# Side-chain replacements in a nanobody against the bacterial ribonuclease P protein component

Target, the protein component of bacterial ribonuclease P: MLPRSHRLNKKQDIEKVFRFGRSVYVGNLGLRLAPNKLPVSRFTVVVSLKVSKKAVERNRLKRRLREILRQEIMPAVKNGIDGLILTQKPLLELSFDELKQQTITLFKKARLI

Starting nanobody, numbered sequentially rather than by an antibody scheme: QVQLVETGGGLVQAGGSLRLSCVASGGLSSLDSIGWFRQAPGKERDFVAGIDLKSGKIYYQDSVKGRFTISRDNAKNTVYLQMNSLKPEDTAVYYCKANNDDDYSYDPVKEVWGRGTLVTVSS

The predicted pose of the binder on its target:
Amino acid sequence: MLPRSHRLNKKQDIEKVFRFGRSVYVGNLGLRLAPNKLPVSRFTVVVSLKVSKKAVERNRLKRRLREILRQEIMPAVKNGIDGLILTQKPLLELSFDELKQQTITLFKKARLI
Amino acid sequence: QVQLVETGGGLVQAGGSLRLSCVASGGLSSLDSIGWFRQAPGKERDFVAGIDLKSGKIYYQDSVKGRFTISRDNAKNTVYLQMNSLKPEDTAVYYCKANNDDDYSYDPVKEVWGRGTLVTVSS
């Protein structure tokens, strides 16, 4: 679970990043990102109903991505960025290690780590 | 498939005004948002102003708030950026961006950019 100061959680902040952030994509993962004016970066994981109608599947994917963020991304990530992690249905079929590697590749492509 | 065309750029003295237009060839009704971005030489492309076309909510970067106004004309399928009190720091290529992924679904095909229009503000 991300520390509270590193959570992008206000609806209006999320909407701004979603609508007007720049996008980076790797396979079935996306990252929308915009500068913030904070000393830290903040993230949220988005899993929509289009990915799965089953809440248990959506929540599992969210938990796996949040753990990958905590383990691999947050220790090295550039500060001052608000980001949305966007997902597609094929991610449900990935192993944890496969999901981890795609997430790392995504953040490297975004030049955030 | 929507296409975006920016017009209205040009050379203007500091303190002057310009109005940029972003015309959406496929119409505004199919889009969730239109935003204006700018890229100064040697800089990253930065957000300027945007409108959520469904809710009508409008967003401005702090540095342009009070000077720039975004608006829309549905009949002309156009979003405008009125730029007043222009400063040399506003010199950039201005791009409009359309997005159509309303429920946070990942769809890179729905993100569309125009070619840009140059705004030069002389001191």
């Amino acid at each position: 679970m991300l520390p509270r100061s590193h959570r992008l959680n206000k609806k209006q902040d999320i909407e701004k990043v979603f609508r007007f952030g720049r996008s980076v994509y790797v396979g079935n993962l996306g990252l929308r990102l915009a500068p913030n004016k904070l000393p830290v970066s903040r993230f949220t994981v988005v899993v929509s109903l289009k990915v799965s109608k089953k809440a248990v599947e959506r929540n599992r994917l969210k938990r796996r991505l949040r753990e990958i963020l905590r383990q691999e991304i947050m220790p090295a990530v550039k500060n001052g960025i608000d980001g949305l992690i966007l997902t597609q249905k094929p991610l449900l079929e990935l192993s944890f290690d496969e999901l981890k590697q795609q997430t790392i590749t995504l953040f490297k492509k975004a030049r955030l780590i | 498939q929507v296409q975006l065309v920016e017009t209205g750029g040009g050379l203007v003295q500091a303190g002057g005004s310009l109005r940029l237009s972003c015309v959406a060839s496929g119409g505004l009704s199919s889009l969730d948002s239109i935003g204006w971005f700018r890229q100064a030489p040697g800089k990253e492309r930065d957000f300027v102003a945007g409108i959520d076309l469904k809710s009508g909510k409008i967003y401005y970067q702090d540095s342009v708030k009070g000077r720039f106004t975004i608006s829309r004309d549905n009949a002309k399928n156009t979003v405008y950026l009125q730029m007043n009190s222009l400063k040399p720091e506003d010199t950039a290529v201005y791009y409009c961006k359309a997005n159509n992924d309303d429920d946070y679904s990942y769809d890179p095909v729905k993100e569309v950019w125009g070619r840009g229009t140059l705004v030069t503000v002389s001191s």

All structures and outcomes below are model predictions, unverified by experiment.

## CDR3 and its supporting loops

The variant p.Gly50Arg + p.Ile51Gln + p.Asp101Gly + p.Ser105Glu ranked far worse than the start. The model could not place it reliably. Binder Gly50 and Ile51 had grazed target Phe20, Asp101 had paired with target Arg32, and Ser105 had rested against target Lys50. Crowding near Phe20 or the missing salt bridge may have mattered.

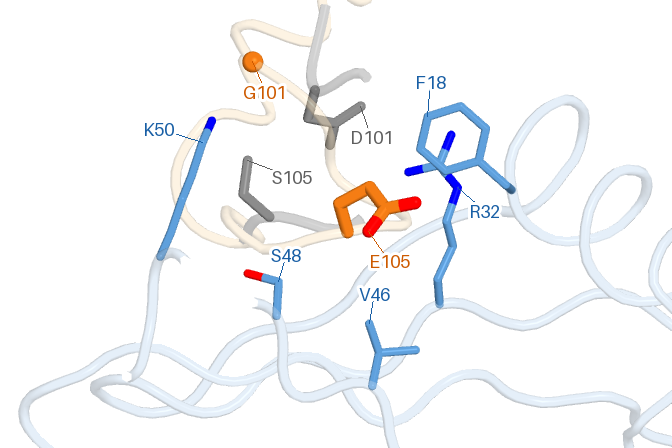
Binder p.Ser105Glu + p.Asp101Gly near target Phe18, Arg32 and Lys50, with old side chains gray, new ones orange and target residues blue. In every panel, a dashed line is a polar contact in that particular model; the text follows the consensus of the predictions, so the two can differ.

Predicted affinity was far lower with p.Ser33Asn + p.Gly50Leu + p.Pro108Ile, again without a dependable pose. Binder Ser33 in CDR1 and Gly50 in CDR2 had bordered target Phe20, where larger side chains may not fit. Binder Pro108 had lain against target Tyr25.

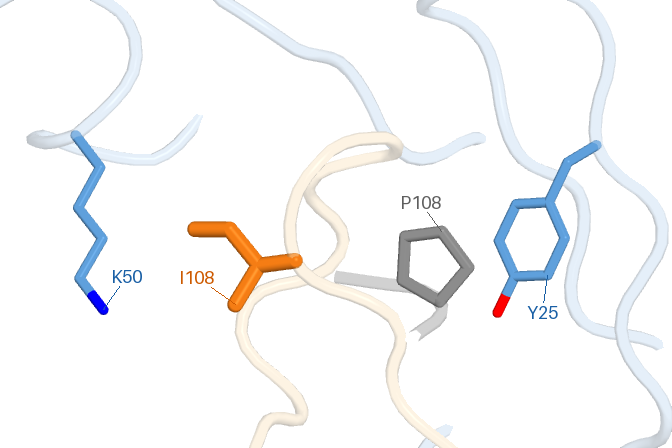
Binder p.Pro108Ile near target Tyr25 and Lys50, overlaid on the earlier pose.

With p.Asp102Glu + p.Asp103Ser, predicted binding was essentially unchanged. Binder position 102 made no lasting contact either way. Ser103 gave up a salt bridge to target Lys50, suggesting that this pairing was dispensable.

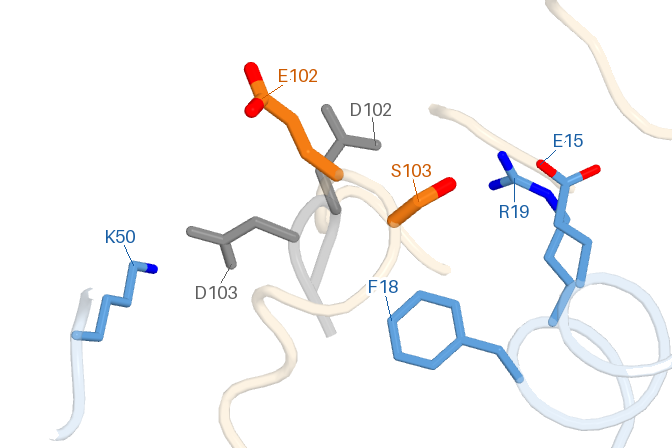
Binder p.Asp103Ser + p.Asp102Glu near target Phe18, Arg19 and Lys50.

The combination p.Tyr59Arg + p.Lys97Phe + p.Asn99Asp + p.Tyr106Met was far inferior by the score, and its placement was uncertain. Binder Tyr59 had covered target Lys16 and Phe20, while Lys97 and Asn99 had hydrogen-bonded to the target backbone. Binder Tyr106 had filled a broad patch formed by target Tyr25, Asn28 to Gly30 and Leu86 to Gln88. Any of these losses could have contributed.

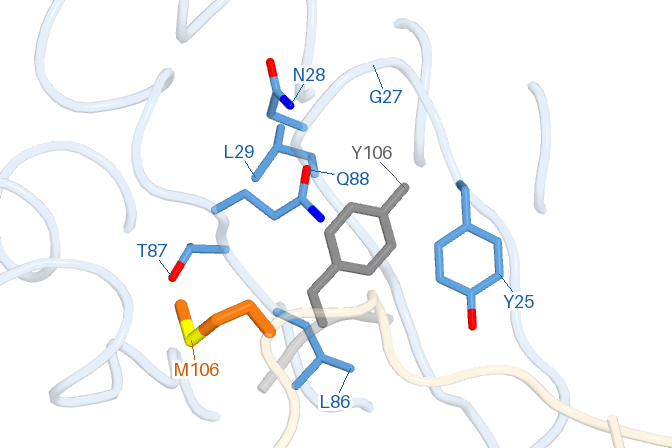
Binder p.Tyr106Met near target Tyr25, Leu86 and Gln88, overlaid on the earlier pose.

The pair p.Asp103Ser + p.Ser105Asp ranked about level with the start. The salt bridge to target Lys50 passed from binder position 103 to Asp105, which also hydrogen-bonded to target Ser48. Binder Glu111 likewise took over target Arg32 from Asp101, so the gains may simply have offset the losses.

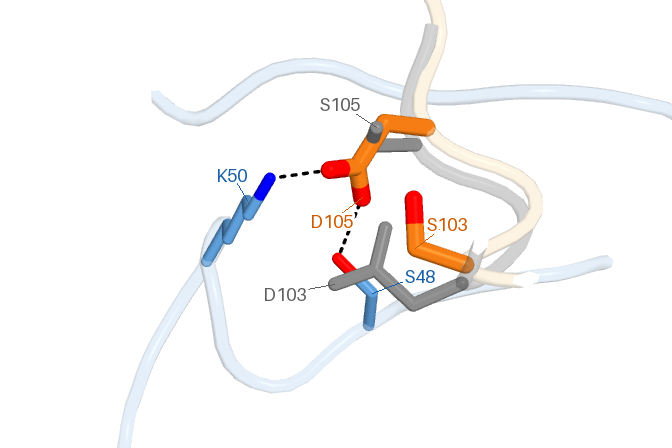
Binder p.Ser105Asp + p.Asp103Ser beside target Ser48 and Lys50.

## The target's strands and neighbouring helix

Predicted affinity was higher with p.Asp107Phe + p.Glu111Asp, which became the best design so far. The pose shifted. Binder Phe107, replacing an aspartate without a stable partner, occupied the Tyr25 and Leu86 patch on the target, while binder Tyr106 moved toward target Phe18 and Val46. An aromatic ring plausibly suits this largely uncharged surface. Binder Asp111 traded hydrogen bonds to target Ser23 and Tyr25 for a salt bridge to Arg32.

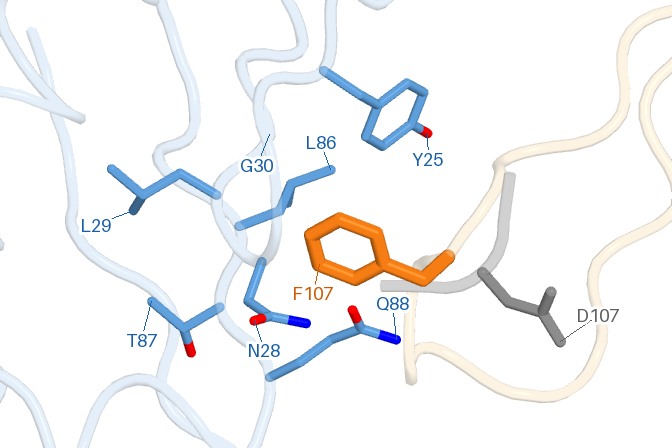
Binder p.Asp107Phe among target Tyr25, Leu29, Leu86 and Gln88.

Adding p.Tyr59Arg + p.Tyr104Leu was expected to hurt. Binder Arg59 still met target Lys16 and Phe20, and position 104 had no persistent contact before or after. The contacts left the decline unexplained, although arginine beside lysine could be repulsive.

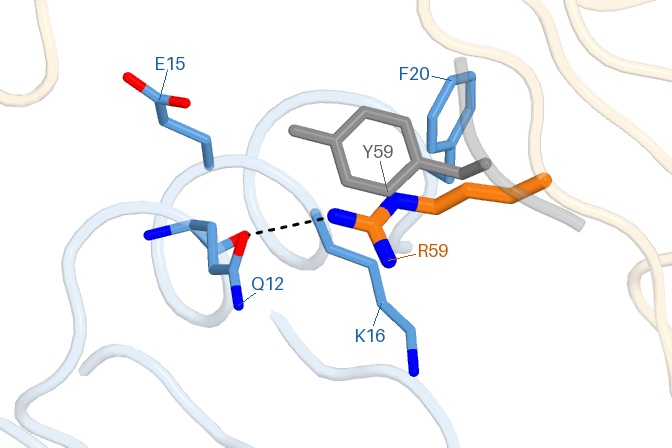
Binder p.Tyr59Arg beside target Lys16 and Phe20.

The replacements p.Asp32Tyr + p.Ser105Asp ranked better and were carried forward. Binder Tyr32 lay against target Arg19 without the former salt bridge, while Asp105 gained one with target Lys50. Binder Tyr104 also regained target Ile14. Since Asp105 had appeared in an earlier neutral pair, the benefit may have depended on Tyr32 or the shifted pose.

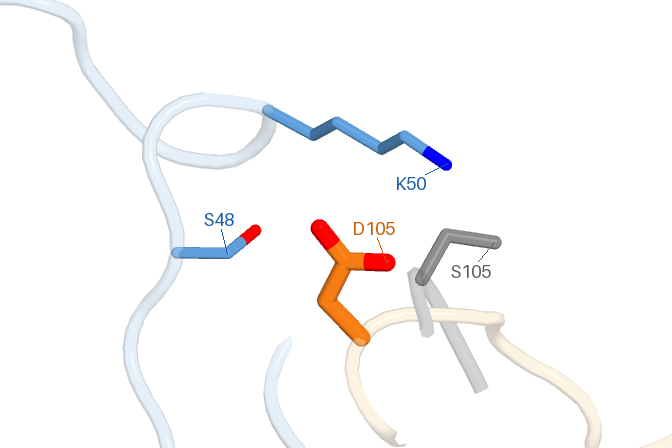
Binder p.Ser105Asp beside target Ser48 and Lys50.

Predicted binding was reduced by p.Asp103Glu + p.Pro108Ser. Binder Glu103 lost a marginal contact with target Phe18, and Ser108 no longer reached target Tyr25. Proline may both cover that ring and hold CDR3 in shape.

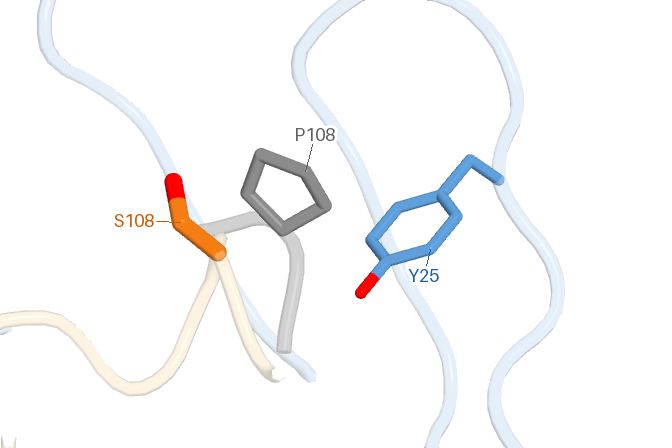
Binder p.Pro108Ser near target Tyr25.

For p.Asp103Phe + p.Tyr106Gln, the ranking hardly moved. Binder Phe103 settled against target Ile14, Glu15 and Phe18, but binder Tyr104 lost Phe18, suggesting that the rings competed. Position 106, by now peripheral, only brushed target Lys50.

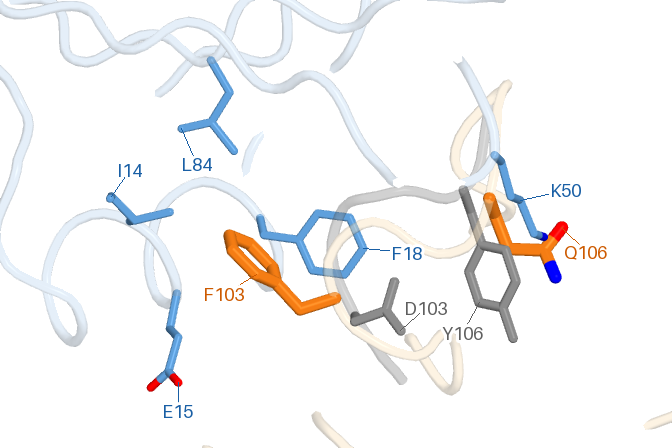
Binder p.Asp103Phe + p.Tyr106Gln near target Ile14, Phe18 and Lys50.

The variant p.Asp101Thr + p.Phe107Tyr + p.Pro108Arg also left predicted binding about the same. Binder Thr101 kept its contacts with target Phe18 and Arg19, and Arg108 still covered target Tyr25. Binder Tyr107 added hydrogen bonds to the target backbone at Gly27 and Leu29, perhaps offset by the loss of binder Asp105's salt bridge.

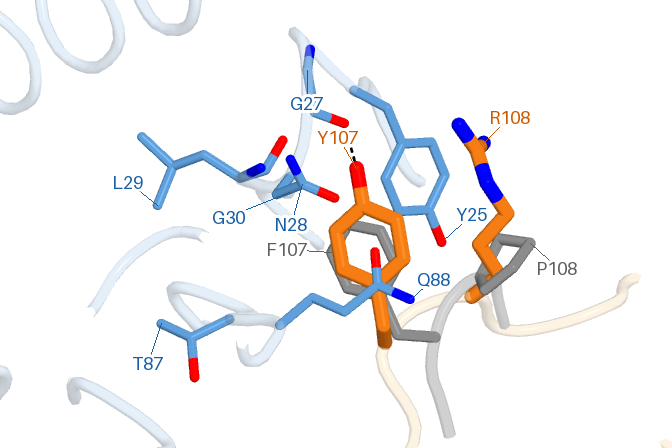
Binder p.Phe107Tyr + p.Pro108Arg near target Tyr25, Gly27 and Leu29.

## Around target Phe18, Arg19 and Phe20

With p.Ile51Thr + p.Asp103His, predicted affinity was lower. Binder His103 gained contact with target Phe18 and a hydrogen bond to Arg19, while position 51 still skimmed target Phe20. These contacts did not account for the result; removing isoleucine may have disturbed the nanobody's core.

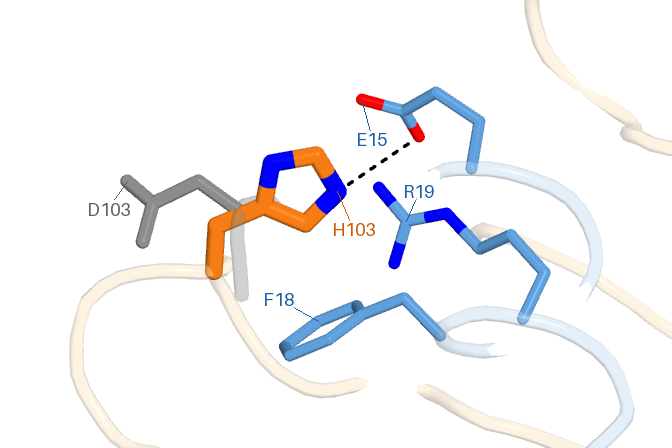
Binder p.Asp103His near target Glu15, Phe18 and Arg19.

Introducing p.Tyr32Trp + p.Ser33Tyr gave a far worse ranking. Binder Trp32 lost target Arg19, and Tyr33 stayed against Arg19 and Phe20 without serine's hydrogen bond to the target backbone. Binder Asn99 and Asp101 also lost hydrogen bonds to Arg19, as though the added bulk had pried the site apart.

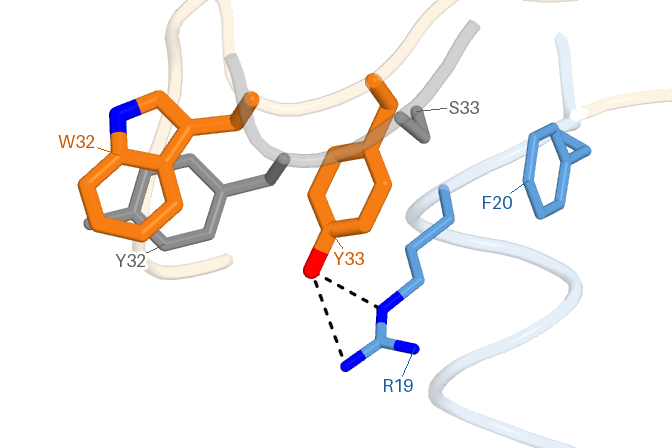
Binder p.Ser33Tyr + p.Tyr32Trp beside target Arg19 and Phe20.

The set p.Ile34Gly + p.Tyr104Leu + p.Phe107His was inferior by the score. Binder Leu104 kept target Phe18 but lost Ile14 and Val46. Binder His107 hydrogen-bonded to target Gln88 but covered less of the surrounding patch. Reduced nonpolar contact was a plausible cause, and Gly34 may also have loosened the binder's fold.

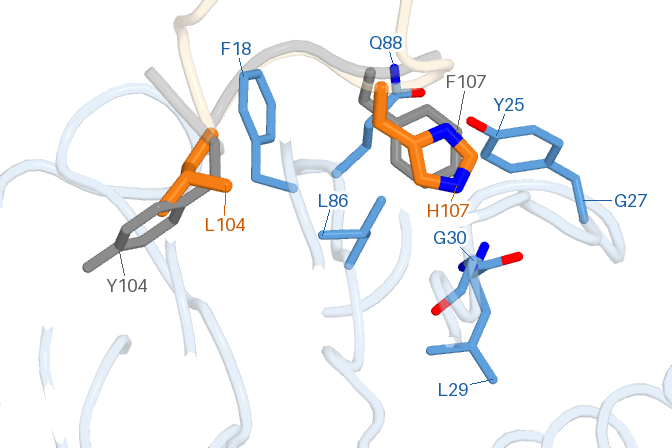
Binder p.Phe107His + p.Tyr104Leu near target Phe18, Tyr25 and Gln88.

Predicted binding was greatly reduced by p.Ser33Trp + p.Tyr59Val + p.Tyr104Phe. Binder Trp33 lost target Phe20, Val59 scarcely reached it, and Phe104 had no stable partner. Every variant that enlarged position 33 had now fared much worse, suggesting limited room, though none changed it alone.

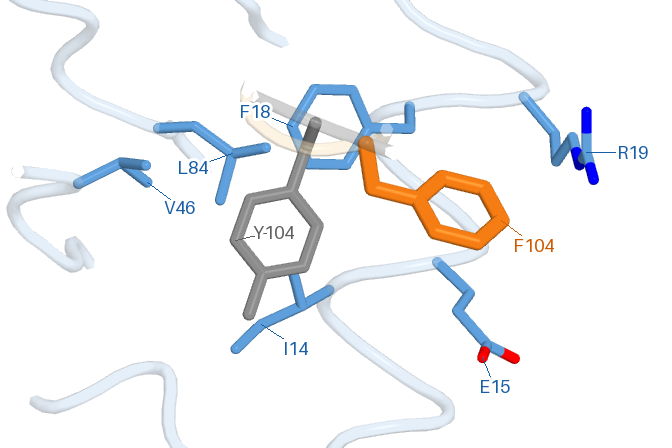
Binder p.Tyr104Phe near target Ile14, Phe18 and Val46.

The variant p.Ile51Pro + p.Tyr104Val + p.Asp105Arg ranked worse. Binder Val104 only grazed target Phe18, and Arg105 left target Ser48 and Lys50 for Phe18, consistent with like charges avoiding each other. Binder Pro51 remained marginal to the interface but may have strained CDR2.

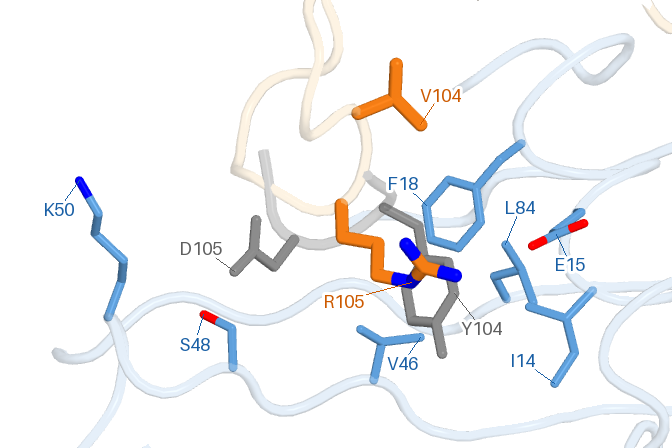
Binder p.Asp105Arg + p.Tyr104Val near target Phe18, Ser48 and Lys50.

Together, p.Ser33Ala + p.Lys97Gly + p.Asp103Ser + p.Tyr106Asp were expected to help, and they formed the new best design so far. Binder Ala33 stayed against target Arg19 and Phe20 without serine's hydrogen bond. Gly97 gave up hydrogen bonds to the target backbone but removed a positive charge near target Arg32. Binder Asp106 formed a salt bridge with target Lys50, while Ser103 remained peripheral. Better charge matching may have contributed.

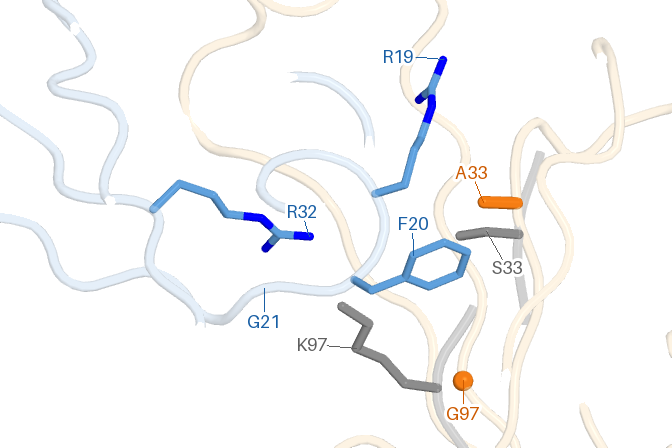
Binder p.Ser33Ala + p.Lys97Gly near target Arg19, Phe20, Gly21 and Arg32.

Predicted affinity rose again with p.Asp52Asn + p.Gly97Lys + p.Asp101Ser, and these were kept. Binder Asn52 turned a like-charge encounter with target Glu15 into a hydrogen bond, a plausible benefit. Restored Lys97 bonded to the backbone of target Gly21 despite nearby Arg32, so its earlier removal may not have helped. Binder Ser101 preserved the contacts with target Phe18 and Arg19.

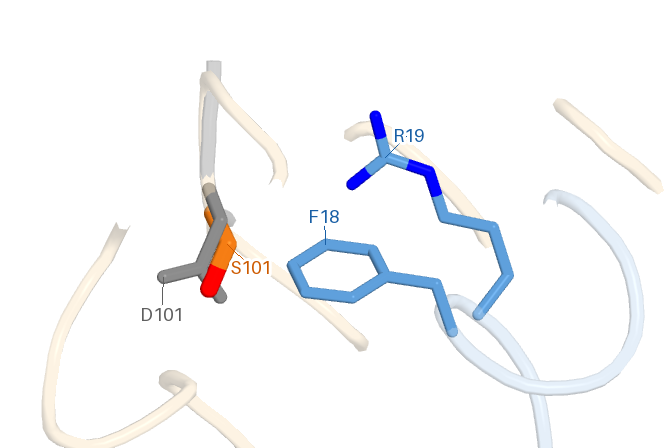
Binder p.Asp101Ser beside target Phe18 and Arg19.

## The assembled interface

That variant was the overall best, ranking far better than the start with a confidently modelled interface. It carried p.Asp32Tyr + p.Ser33Ala + p.Asp52Asn + p.Asp101Ser + p.Asp103Ser + p.Ser105Asp + p.Tyr106Asp + p.Asp107Phe + p.Glu111Asp.

Final sequence: QVQLVETGGGLVQAGGSLRLSCVASGGLSSLYAIGWFRQAPGKERDFVAGINLKSGKIYYQDSVKGRFTISRDNAKNTVYLQMNSLKPEDTAVYYCKANNSDSYDDFPVKDVWGRGTLVTVSS

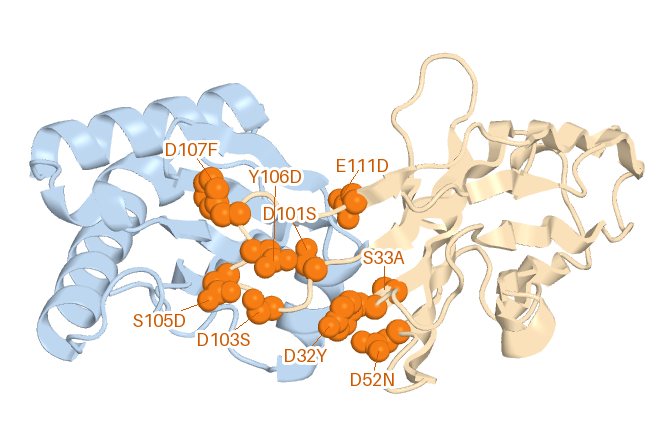
The final complex, with the target pale blue, the binder pale orange and side chains differing from the start as orange spheres.

Because replacements came in groups, individual preferences remained inferences. The predictions favored a large aromatic at binder position 107, on the target's Tyr25 and Leu86 patch, with Pro108 alongside. At the target helix, they favored binder Tyr104 against Ile14 and Phe18, Tyr32 against Arg19, and a small residue at 33. Binder Phe37, Phe47 and Tyr59 surrounded target Phe20.

Charge preferences were local: aspartates at binder 105 and 111 faced target Lys50 and Arg32, while neutral Asn52 suited target Glu15. Binder positions 101 and 103 tolerated several side chains. The predictions argued against bulk at binder 33 or 50, replacing Ile51 or Tyr59, shrinking the rings at 104 or 107, and placing positive charge at 105.